Antibody Fv mutants against an actinomycete pyridoxamine 5'-phosphate oxidase

The target is pyridoxamine 5'-phosphate oxidase from Actinomycetes, possibly a single domain of it.

Target sequence: MTSDHPHPAEQDPTSALADTARAIIDANRYLALGTADRTGSPWTTPVFFAHHEYRDFLWISAPGAAHSRNIAERAEVSAVVFDSGVAPGTGQAVYMAASAAEETDLDRWLALYPGAPERGGRTFPAEQVRPPAPYRLYRARVTQHWTLCPRDPGTACAPHGLAGDHRVRVAPI

Starting antibody Fv, heavy then light variable domain: VH: QVQLVQSGAEVKKPGASVKVSCKASGYTFTDYNMHWVRQAPGQGLEYMGWINPDNGNTNYAQKFQGRVTMTRDTSISTVYMEVRRLRSDDTAVYYCATNPRFLGVWGQGTLVTVSS VL: DIVMTQSPSSLSASVGDRVTITCRASQNIIVNLHWYQHEPGKAPKLLIYAVFFLKGGVTSRFSGSGSGTDFTLTISTLQPEDFATYYCLQSRSYVFTFGGGTKVDIK

This is the structural model for those sequences.
């Protein structure tokens, strides 16, 4: 979905990118979560996610999992949502920087997981996501979204004059 | 319920050493670093350093390098913090604190008084 | 060490006021910023961790914002129990550092 406004003073392409980002997030069940330990050693894992207003992302994990241990020491994470089943050369993704931590305010946040019923996620009662149970609720508060700048393959994009793939900031969704 | 219980108040003379203990319960002791923080009378909170109780590794704030030693005994879930060559300006309440959630649980504090 | 500068060092406010306290880091700490409440004679109490996360049991009158080097703690409607000293803490480096504190006094 691209802006209907004329270039560039006559159109706002970030509104179309926000629509695209929302569509990608809504169409997918897993995000790839990037974390790092205190030394900077990276770890990436998929998590089944829910979200609130495309800004707060929620998942359930054991506190002993590698990504959970990393988050307990470093709150900054990255996340990507994308559809790996699309034809080559047609991919889009939502890239996110976020602050992540174990969420303990279960009354406020737990009911948002696992999101819409058609996505097929598991419901957890509160006693299964707090001590002594083996699982916890995690939340990532997104500080910035990006998506790929739309362009024809092999041509420079209109807004930036760049011929290679590049990320563009998405206005607050 | 995570608890950190510290040893009792101490009175020391300048030049002496003090060793404060912090006993942990209610969680797996080796899962989280143990941190030490102090507050001198009329002053703000001052971070001292941490110990990893699993492997014994430590990191100290530069002000305390060479004077502070942290150790642990995993068999009794206890961390020790020792300050050597005490001065009167080491008079403070000393706290241990731990994760989860970035120093979310604190000991009750141990007053160390350094006076002649 | 990363230096954390809090502003103001003290303030006077009335019950019901909206209070803001700021913390500035000497270098980028991303989102590794936490807020504590401290009353004399008690251990410090964690209010907010990782900028945006309210510790369980803490009133929702407290909120945090910011990223990078500039951070704000907000108390939306000050209550009698909120008169205390507030500290920020960075955890980005191996050795953490506290801000100098902000004392909130009754007007």
């Amino acid at each position: 979905m691209t802006s209907d406004h004329p270039h560039p003073a006559e159109q706002d392409p970030t509104s179309a990118l926000a629509d695209t980002a929302r569509a990608i997030i809504d169409a997918n069940r897993y995000l790839a979560l990037g974390t790092a330990d205190r030394t900077g050693s990276p770890w990436t894992t998929p998590v089944f996610f829910a979200h609130h207003e495309y800004r707060d992302f929620l998942w359930i994990s054991a506190p002993g999992a590698a990504h959970s241990r990393n988050i307990a020491e470093r709150a900054e994470v990255s996340a990507v949502v994308f559809d790996s089943g699309v034809a080559p050369g047609t991919g889009q993704a939502v890239y996110m920087a976020a602050s992540a931590a174990e969420e303990t305010d279960l009354d406020r946040w737990l009911a948002l997981y696992p999101g819409a019923p058609e996505r097929g996620g598991r419901t957890f009662p509160a006693e299964q996501v707090r001590p002594p149970a083996p699982y916890r609720l995690y939340r990532a508060r997104v500080t910035q979204h990006w998506t790929l700048c739309p362009r024809d393959p092999g041509t420079a994009c209109a807004p930036h004059g760049l011929a290679g793939d590049h990320r563009v900031r998405v206005a607050p969704i | 319920q995570v608890q950190l219980v510290q040893s009792g108040a101490e009175v020391k003379k300048p030049g002496a050493s003090v060793k404060v203990s912090c006993k942990a319960s209610g969680y797996t002791f080796t899962d989280y670093n143990m941190h030490w923080v102090r507050q001198a009378p009329g002053q703000g909170l001052e971070y001292m350093g941490w110990i990893n109780p699993d492997n014994g590794n430590t990191n100290y704030a530069q002000k305390f390098q060479g004077r502070v030693t942290m150790t642990r005994d995993t068999s009794i879930s206890t961390v020790y913090m020792e300050v050597r060559r005490l001065r009167s300006d080491d008079t403070a309440v000393y706290y241990c604190a731990t994760n989860p959630r970035f120093l979310g649980v604190w000991g009750q504090g141990t007053l160390v008084t350094v006076s002649s | 060490d990363i230096v954390m500068t809090q502003s103001p060092s003290s303030l006077s406010a009335s019950v019901g006021d909206r209070v803001t306290i700021t913390c500035r880091a000497s270098q980028n700490i991303i989102v590794n910023l936490h807020w504590y409440q401290h009353e004399p004679g008690k251990a410090p109490k964690l209010l907010i961790y990782a900028v945006f996360f309210l510790k369980g049991g803490v009133t929702s009158r407290f909120s945090g914002s910011g990223s990078g080097t500039d951070f704000t703690l907000t108390i939306s409607t000050l209550q009698p129990e909120d008169f205390a000293t507030y500290y920020c803490l960075q955890s980005r480096s191996y050795v953490f550092t506290f801000g100098g504190g902000t004392k909130v006094d009754i007007k």

All structures here are models, and whether a mutation helps, hurts or leaves binding alone is a computed judgment, not a measurement. The prefixes H: and L: mark the binder's heavy and light chains, each numbered sequentially from its first residue.

1. The first mutant combines H:N99P in CDR-H3 with L:V31F in CDR-L1. In the parent sequence, H:Asn99 only grazes the target's Ala72, while L:Val31 rests against the target's Ala75, Glu76 and Ser99. The double mutant outperforms the parent in silico, so both mutations are carried forward. H:Pro99 makes no lasting contact of its own. L:Phe31 still covers Glu76 and Ser99, gives up Ala75, and now reaches Ala98 and Thr143. The larger aromatic side chain probably accounts for that wider reach, though the pairing leaves the share of each mutation open.

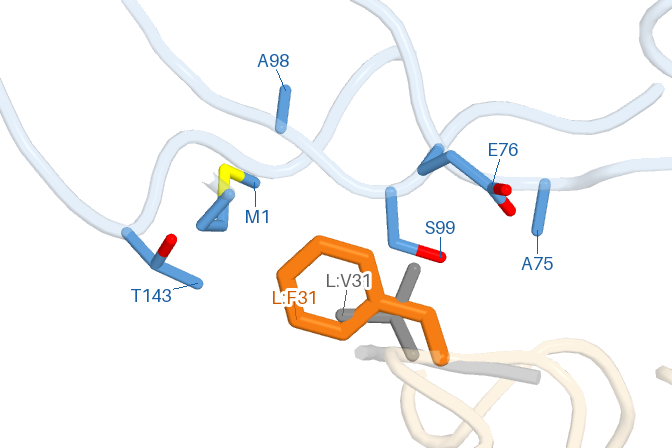
Close-up of L:V31F, with the old side chain in gray, the new one in orange and the target's Met1, Ala75, Glu76, Ala98, Ser99 and Thr143 in blue. The close-ups each come from a single predicted structure, whose polar contacts are dashed; the text follows the consensus of the predictions, so the two can differ.

2. Next come L:G56R in CDR-L2 and L:R92G in CDR-L3. The backbone of L:Gly56 hydrogen-bonds to the target's Thr104. L:Arg92 makes a backbone hydrogen bond to the target's Arg38, but its positive charge also lies near that of the target's Arg74. This mutant underperforms in silico by a wide margin, and the parent sequence stands. The model finds no reliable placement for it, so its contacts cannot be read. Putting a long, charged side chain where glycine had none may be part of the problem, but the two mutations cannot be separated.

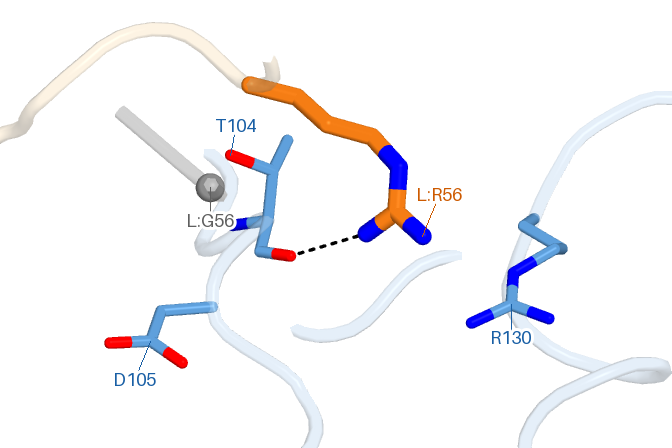
Close-up of L:G56R with the target's Thr104, Asp105 and Arg130.

3. H:N33H in CDR-H1 is paired with H:F102G in CDR-H3. H:Asn33 has no lasting contact with the target at this stage, whereas the ring of H:Phe102 sits against the target's Ala72 and Glu73. The mutant underperforms the parent in silico, and neither mutation is kept. H:His33 is as idle as the asparagine was, and H:Gly102 loses both of the phenylalanine's contacts. The likely reason is the missing aromatic side chain at H:102, although H:N33H is not tested alone.

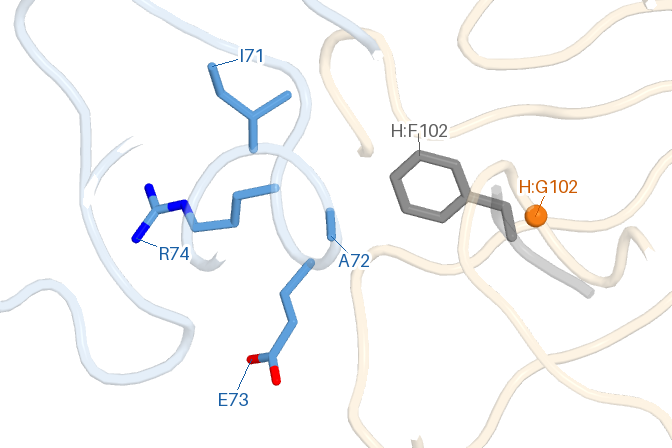
Close-up of H:F102G with the target's Ile71, Ala72, Glu73 and Arg74.

4. Two light-chain mutations follow, L:N32E in CDR-L1 and L:S93G in CDR-L3. The side chain of L:Asn32 hydrogen-bonds to the backbone of the target's Ala75 and to Glu76, and L:Ser93 offers a backbone hydrogen bond to the target's Arg38. In silico, the pair outperforms the parent sequence, and both mutations go forward. L:Glu32 now lies along the target's Arg74 and Ala75 and hydrogen-bonds to the backbone of Ala75 and Glu76. L:Gly93 keeps the bond to Arg38. On the heavy chain, H:Asp31 and H:Tyr32 now contact the target's Arg69, and H:Asn33 gains a backbone hydrogen bond to Glu73. A negative charge beside Arg74 plausibly helps, but the contribution of L:S93G is not isolated.

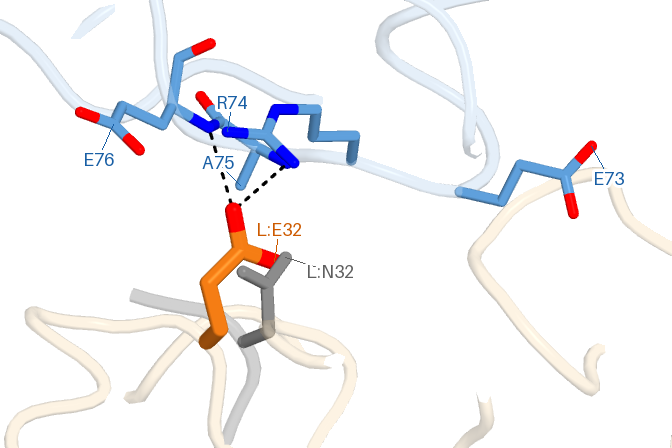
Close-up of L:N32E with the target's Glu73, Arg74, Ala75 and Glu76.

5. H:R101N in CDR-H3 is tried with L:Y94S in CDR-L3. H:Arg101 forms a salt bridge with the target's Glu102 and leans on Thr104, while L:Tyr94 makes only light contact with Arg38 and Thr39. The mutant performs about on a par with the parent in silico, and the parent is retained. H:Asn101 has only glancing contact with Ala72, Glu102 and Thr104, and L:Ser94 has little more with Arg38. Elsewhere, L:Tyr49 gains a hydrogen bond to the backbone of Thr104, while H:Asn33 loses its bond to Glu73. The contacts do not show why losing a salt bridge costs so little here.

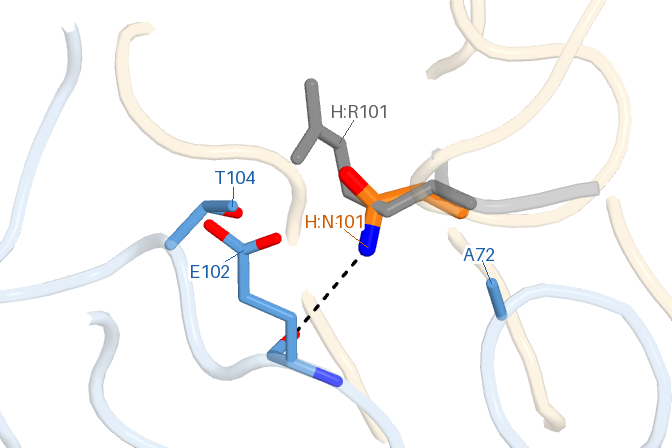
Close-up of H:R101N with the target's Ala72, Glu102 and Thr104.

6. This mutant carries L:I30T in CDR-L1 and L:S91V in CDR-L3. L:Ile30 lies against the target's Glu76, and L:Ser91 gives a backbone hydrogen bond to Arg38. It underperforms the parent sequence severely in silico, and both mutations are dropped. Yet L:Thr30 stays on Glu76 and adds a hydrogen bond to it, and L:Val91 keeps the backbone bond to Arg38. The visible losses are on the heavy chain, where H:Tyr32 leaves Arg69 and H:Asn33 leaves Glu73. Contacts at the mutated positions therefore do not explain the size of the drop.

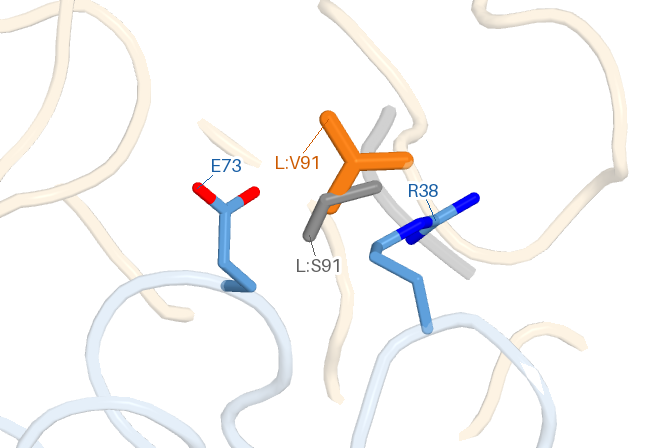
Close-up of L:S91V with the target's Arg38 and Glu73.

7. H:F102N and L:F53M each replace a phenylalanine. H:Phe102 shares a backbone-to-backbone hydrogen bond with the target's Ala72 and covers Ala72, Glu73, Arg74 and Ala75. L:Phe53, in CDR-L2, rests on Ala101, Glu103 and Arg139. The mutant falls far behind the parent in silico, and the parent is kept. No trustworthy placement emerges, so any new contacts remain unknown. Losing two aromatic rings that both face the target is a reasonable suspect, but the blame cannot be divided between them.

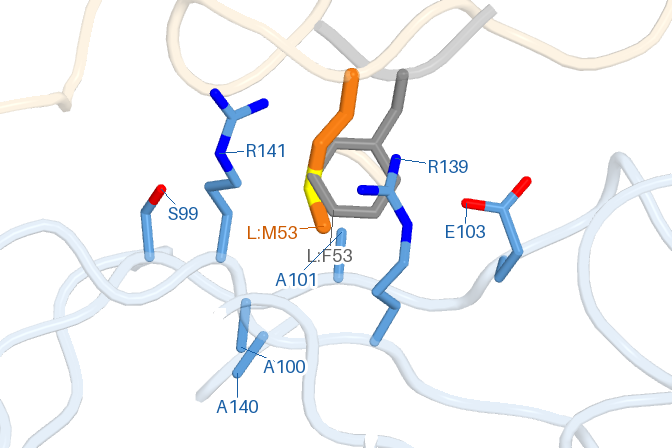
Close-up of L:F53M with the target's Ser99, Ala100, Ala101, Glu103, Arg139, Ala140 and Arg141.

8. H:H35G in CDR-H1 is combined with L:F52Q in CDR-L2. H:His35 hydrogen-bonds to the target's Glu73, and L:Phe52 sits against Arg141. In silico the mutant underperforms by a large margin, and nothing is carried forward. Again the modelled placement is too uncertain to interpret. Glycine has no side chain with which to replace the histidine's hydrogen bond, which may contribute, as may the loss of the ring at L:52.

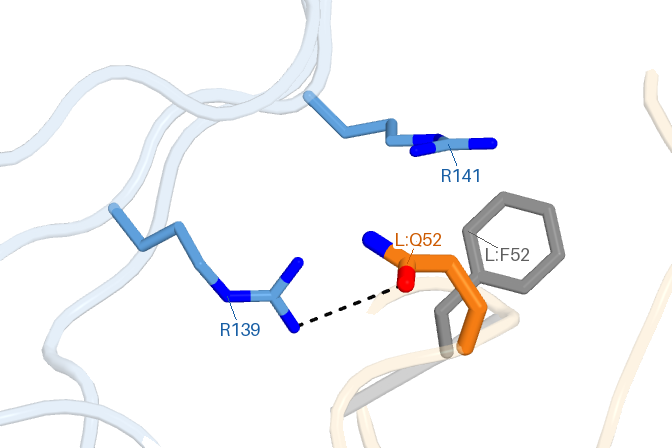
Close-up of L:F52Q with the target's Arg139 and Arg141.

9. Both mutations here, L:F31I and L:F53R, are on the light chain. L:Phe31 touches the target's Ser99 and Thr143, and L:Phe53 covers Ala101, Glu103 and Arg139. The mutant underperforms the parent strongly in silico and is set aside. L:Ile31 contacts Ala75 and Ser99 but no longer Thr143. L:Arg53 hydrogen-bonds to the backbone of Ser99 and Arg139 and still touches Ala101, yet it also brings a positive charge close to that of Arg139. That repulsion probably offsets the new bonds, though L:F31I may share the cost.

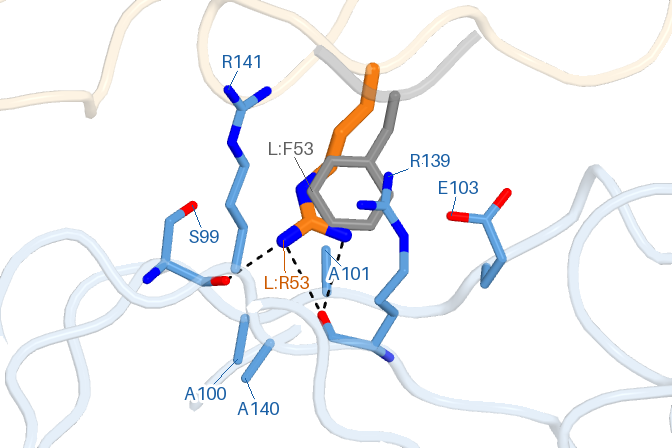
Close-up of L:F53R with the target's Ser99, Ala100, Ala101, Glu103, Arg139, Ala140 and Arg141.

10. In CDR-L3, L:S91A is paired with L:G93N. Both parent residues offer backbone hydrogen bonds to the target's Arg38. This mutant underperforms in silico, and the parent sequence remains in place. L:Ala91 preserves its bond, but L:Asn93 merely brushes Arg38. H:Asp31 and H:Tyr32 lose Arg69, and H:Asn33 loses Glu73, while L:Phe31, L:Ala50 and L:Phe52 pick up contacts with Ala98 or Ser99. The lost bond at L:93 is the clearest local change, and the bulk of asparagine may be behind it.

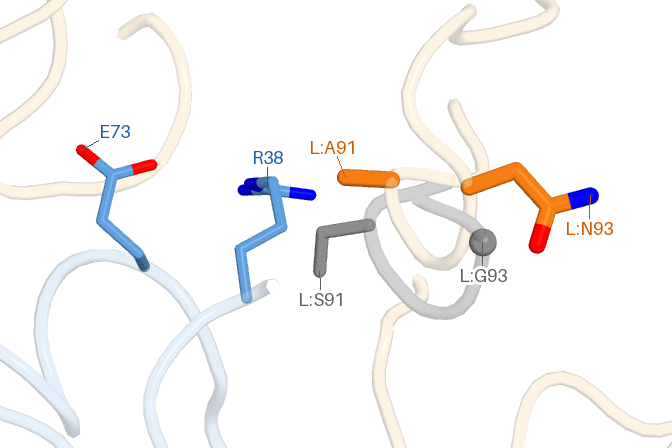
Close-up of L:S91A and L:G93N with the target's Arg38 and Glu73.

11. H:D31F in CDR-H1 joins H:F102L in CDR-H3. H:Asp31 lies against the target's Arg69, and H:Phe102 spans Ala72 to Ala75 and shares a backbone hydrogen bond with Ala72. The mutant is far weaker than the parent in silico, and both mutations are discarded. Its placement is not reliable enough to list contacts. H:D31F removes a negative charge beside an arginine, a likely handicap, while leucine at H:102 is nonpolar but lacks the aromatic ring.

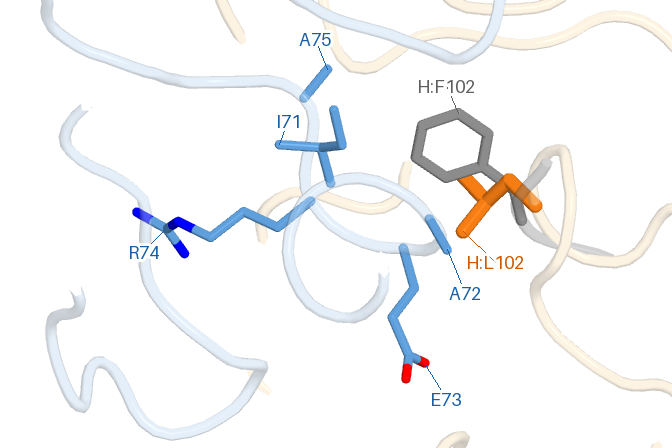
Close-up of H:F102L, laid onto the earlier design's pose, with the target's Ile71, Ala72, Glu73, Arg74 and Ala75.

12. L:L54F in CDR-L2 comes with L:Y94V in CDR-L3. L:Leu54 has slight contact with the target's Thr104, and L:Tyr94 has slight contact with Arg38 and Thr39. The double mutant outperforms the parent in silico, so both mutations are carried forward. L:Phe54 now makes a backbone hydrogen bond to Thr104, and L:Val94 still only skims Arg38. Nearby, L:Ala50 gains a backbone bond to Ser99, and L:Phe52 gains contact with Ser99 and a backbone bond to Arg139. H:Asn33 loses its backbone bond to Glu73. The gains cluster in CDR-L2, but they do not show what the new ring itself contributes.

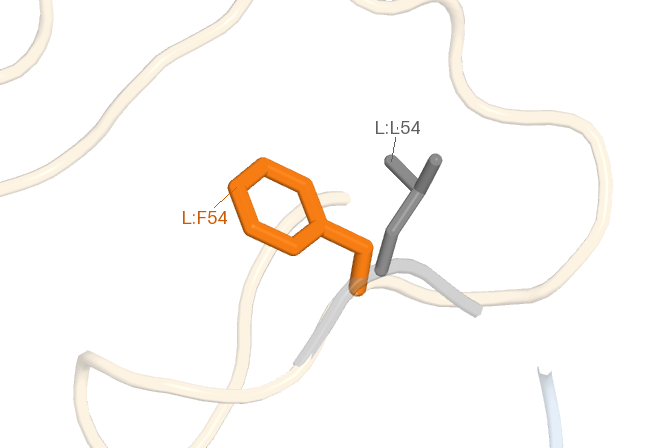
Close-up of L:L54F, where no target residue is close enough to be drawn.

13. H:P99N and L:F31V restore the starting residues at two positions. H:Pro99 now rests on the target's Ala72 and Glu73, and L:Phe31 on Thr143. The mutant underperforms the parent in silico, so proline and phenylalanine stay. H:Asn99 makes only marginal contact with Ala72 and Glu73, and L:Val31 shifts to Glu76 and Ser99. The backbone bonds from L:Phe54 and L:Gly56 to Thr104 also disappear. The smaller valine probably cannot cover Thr143 as phenylalanine does, but the two reversions are not separated.

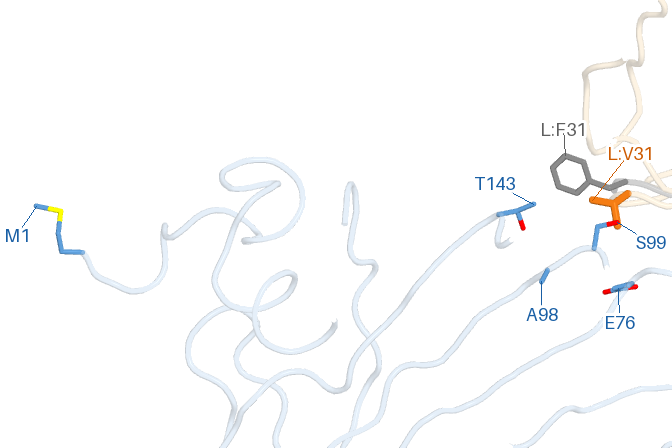
Close-up of L:F31V with the target's Met1, Glu76, Ala98, Ser99 and Thr143.

14. L:F31V returns, this time with L:E32S. L:Phe31 contacts the target's Thr143. L:Glu32 lies along Arg74 and Ala75 and hydrogen-bonds to the backbone of Ala75 and Glu76, despite sitting near the like charge of Glu76. The mutant underperforms the parent sequence by a wide margin in silico, and neither mutation is kept. L:Val31 touches Ser99, and L:Ser32 retains only a hydrogen bond to Glu76. Losing the negative charge beside Arg74 is a likely part of the cost, with L:F31V a possible contributor.

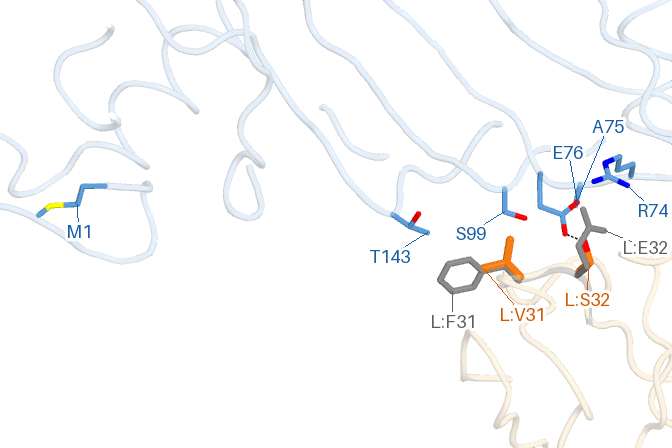
Close-up of L:E32S and L:F31V with the target's Met1, Arg74, Ala75, Glu76, Ser99 and Thr143.

The best design overall is the parent sequence after trial 12, carrying H:N99P, L:V31F, L:N32E, L:S93G, L:L54F and L:Y94V. It outperforms the starting Fv by a large margin in silico.

Final antibody Fv, heavy then light variable domain: VH: QVQLVQSGAEVKKPGASVKVSCKASGYTFTDYNMHWVRQAPGQGLEYMGWINPDNGNTNYAQKFQGRVTMTRDTSISTVYMEVRRLRSDDTAVYYCATPPRFLGVWGQGTLVTVSS VL: DIVMTQSPSSLSASVGDRVTITCRASQNIIFELHWYQHEPGKAPKLLIYAVFFFKGGVTSRFSGSGSGTDFTLTISTLQPEDFATYYCLQSRGVVFTFGGGTKVDIK

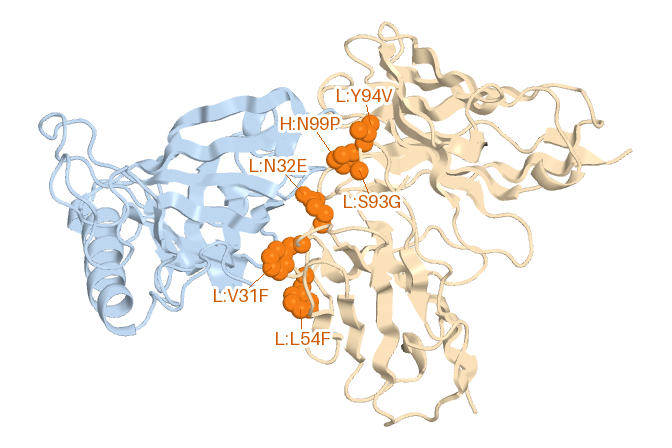
The whole final complex, with the target in pale blue, the binder in pale orange and the side chains that differ from the start as orange spheres.

What this target wants, according to the predictions, is aromatic side chains set among well-placed charges. H:102 favors phenylalanine over the target's Ala72 to Ala75, since glycine, asparagine and leucine all appear in weaker mutants. L:53 likewise favors phenylalanine over methionine or arginine, and L:31 favors it over valine or isoleucine. L:Phe52 also looks worth keeping. Because every one of these mutations was made alongside another, these are preferences rather than proven requirements.

Charge should complement the target's arginines. Glutamate at L:32 suits Arg74, and aspartate at H:31 suits Arg69, while an added arginine at L:53 meets Arg139 unfavorably. H:His35, which bonds to Glu73, is best left alone. The salt bridge from H:Arg101 to Glu102 appears less critical, and L:94 tolerates change. Small residues seem to fit best at L:56, L:91 and L:93, where the binder's backbone does the bonding. The predictions favor avoiding bulk there, and avoiding the loss of aromatic rings at H:102, L:31, L:52 and L:53.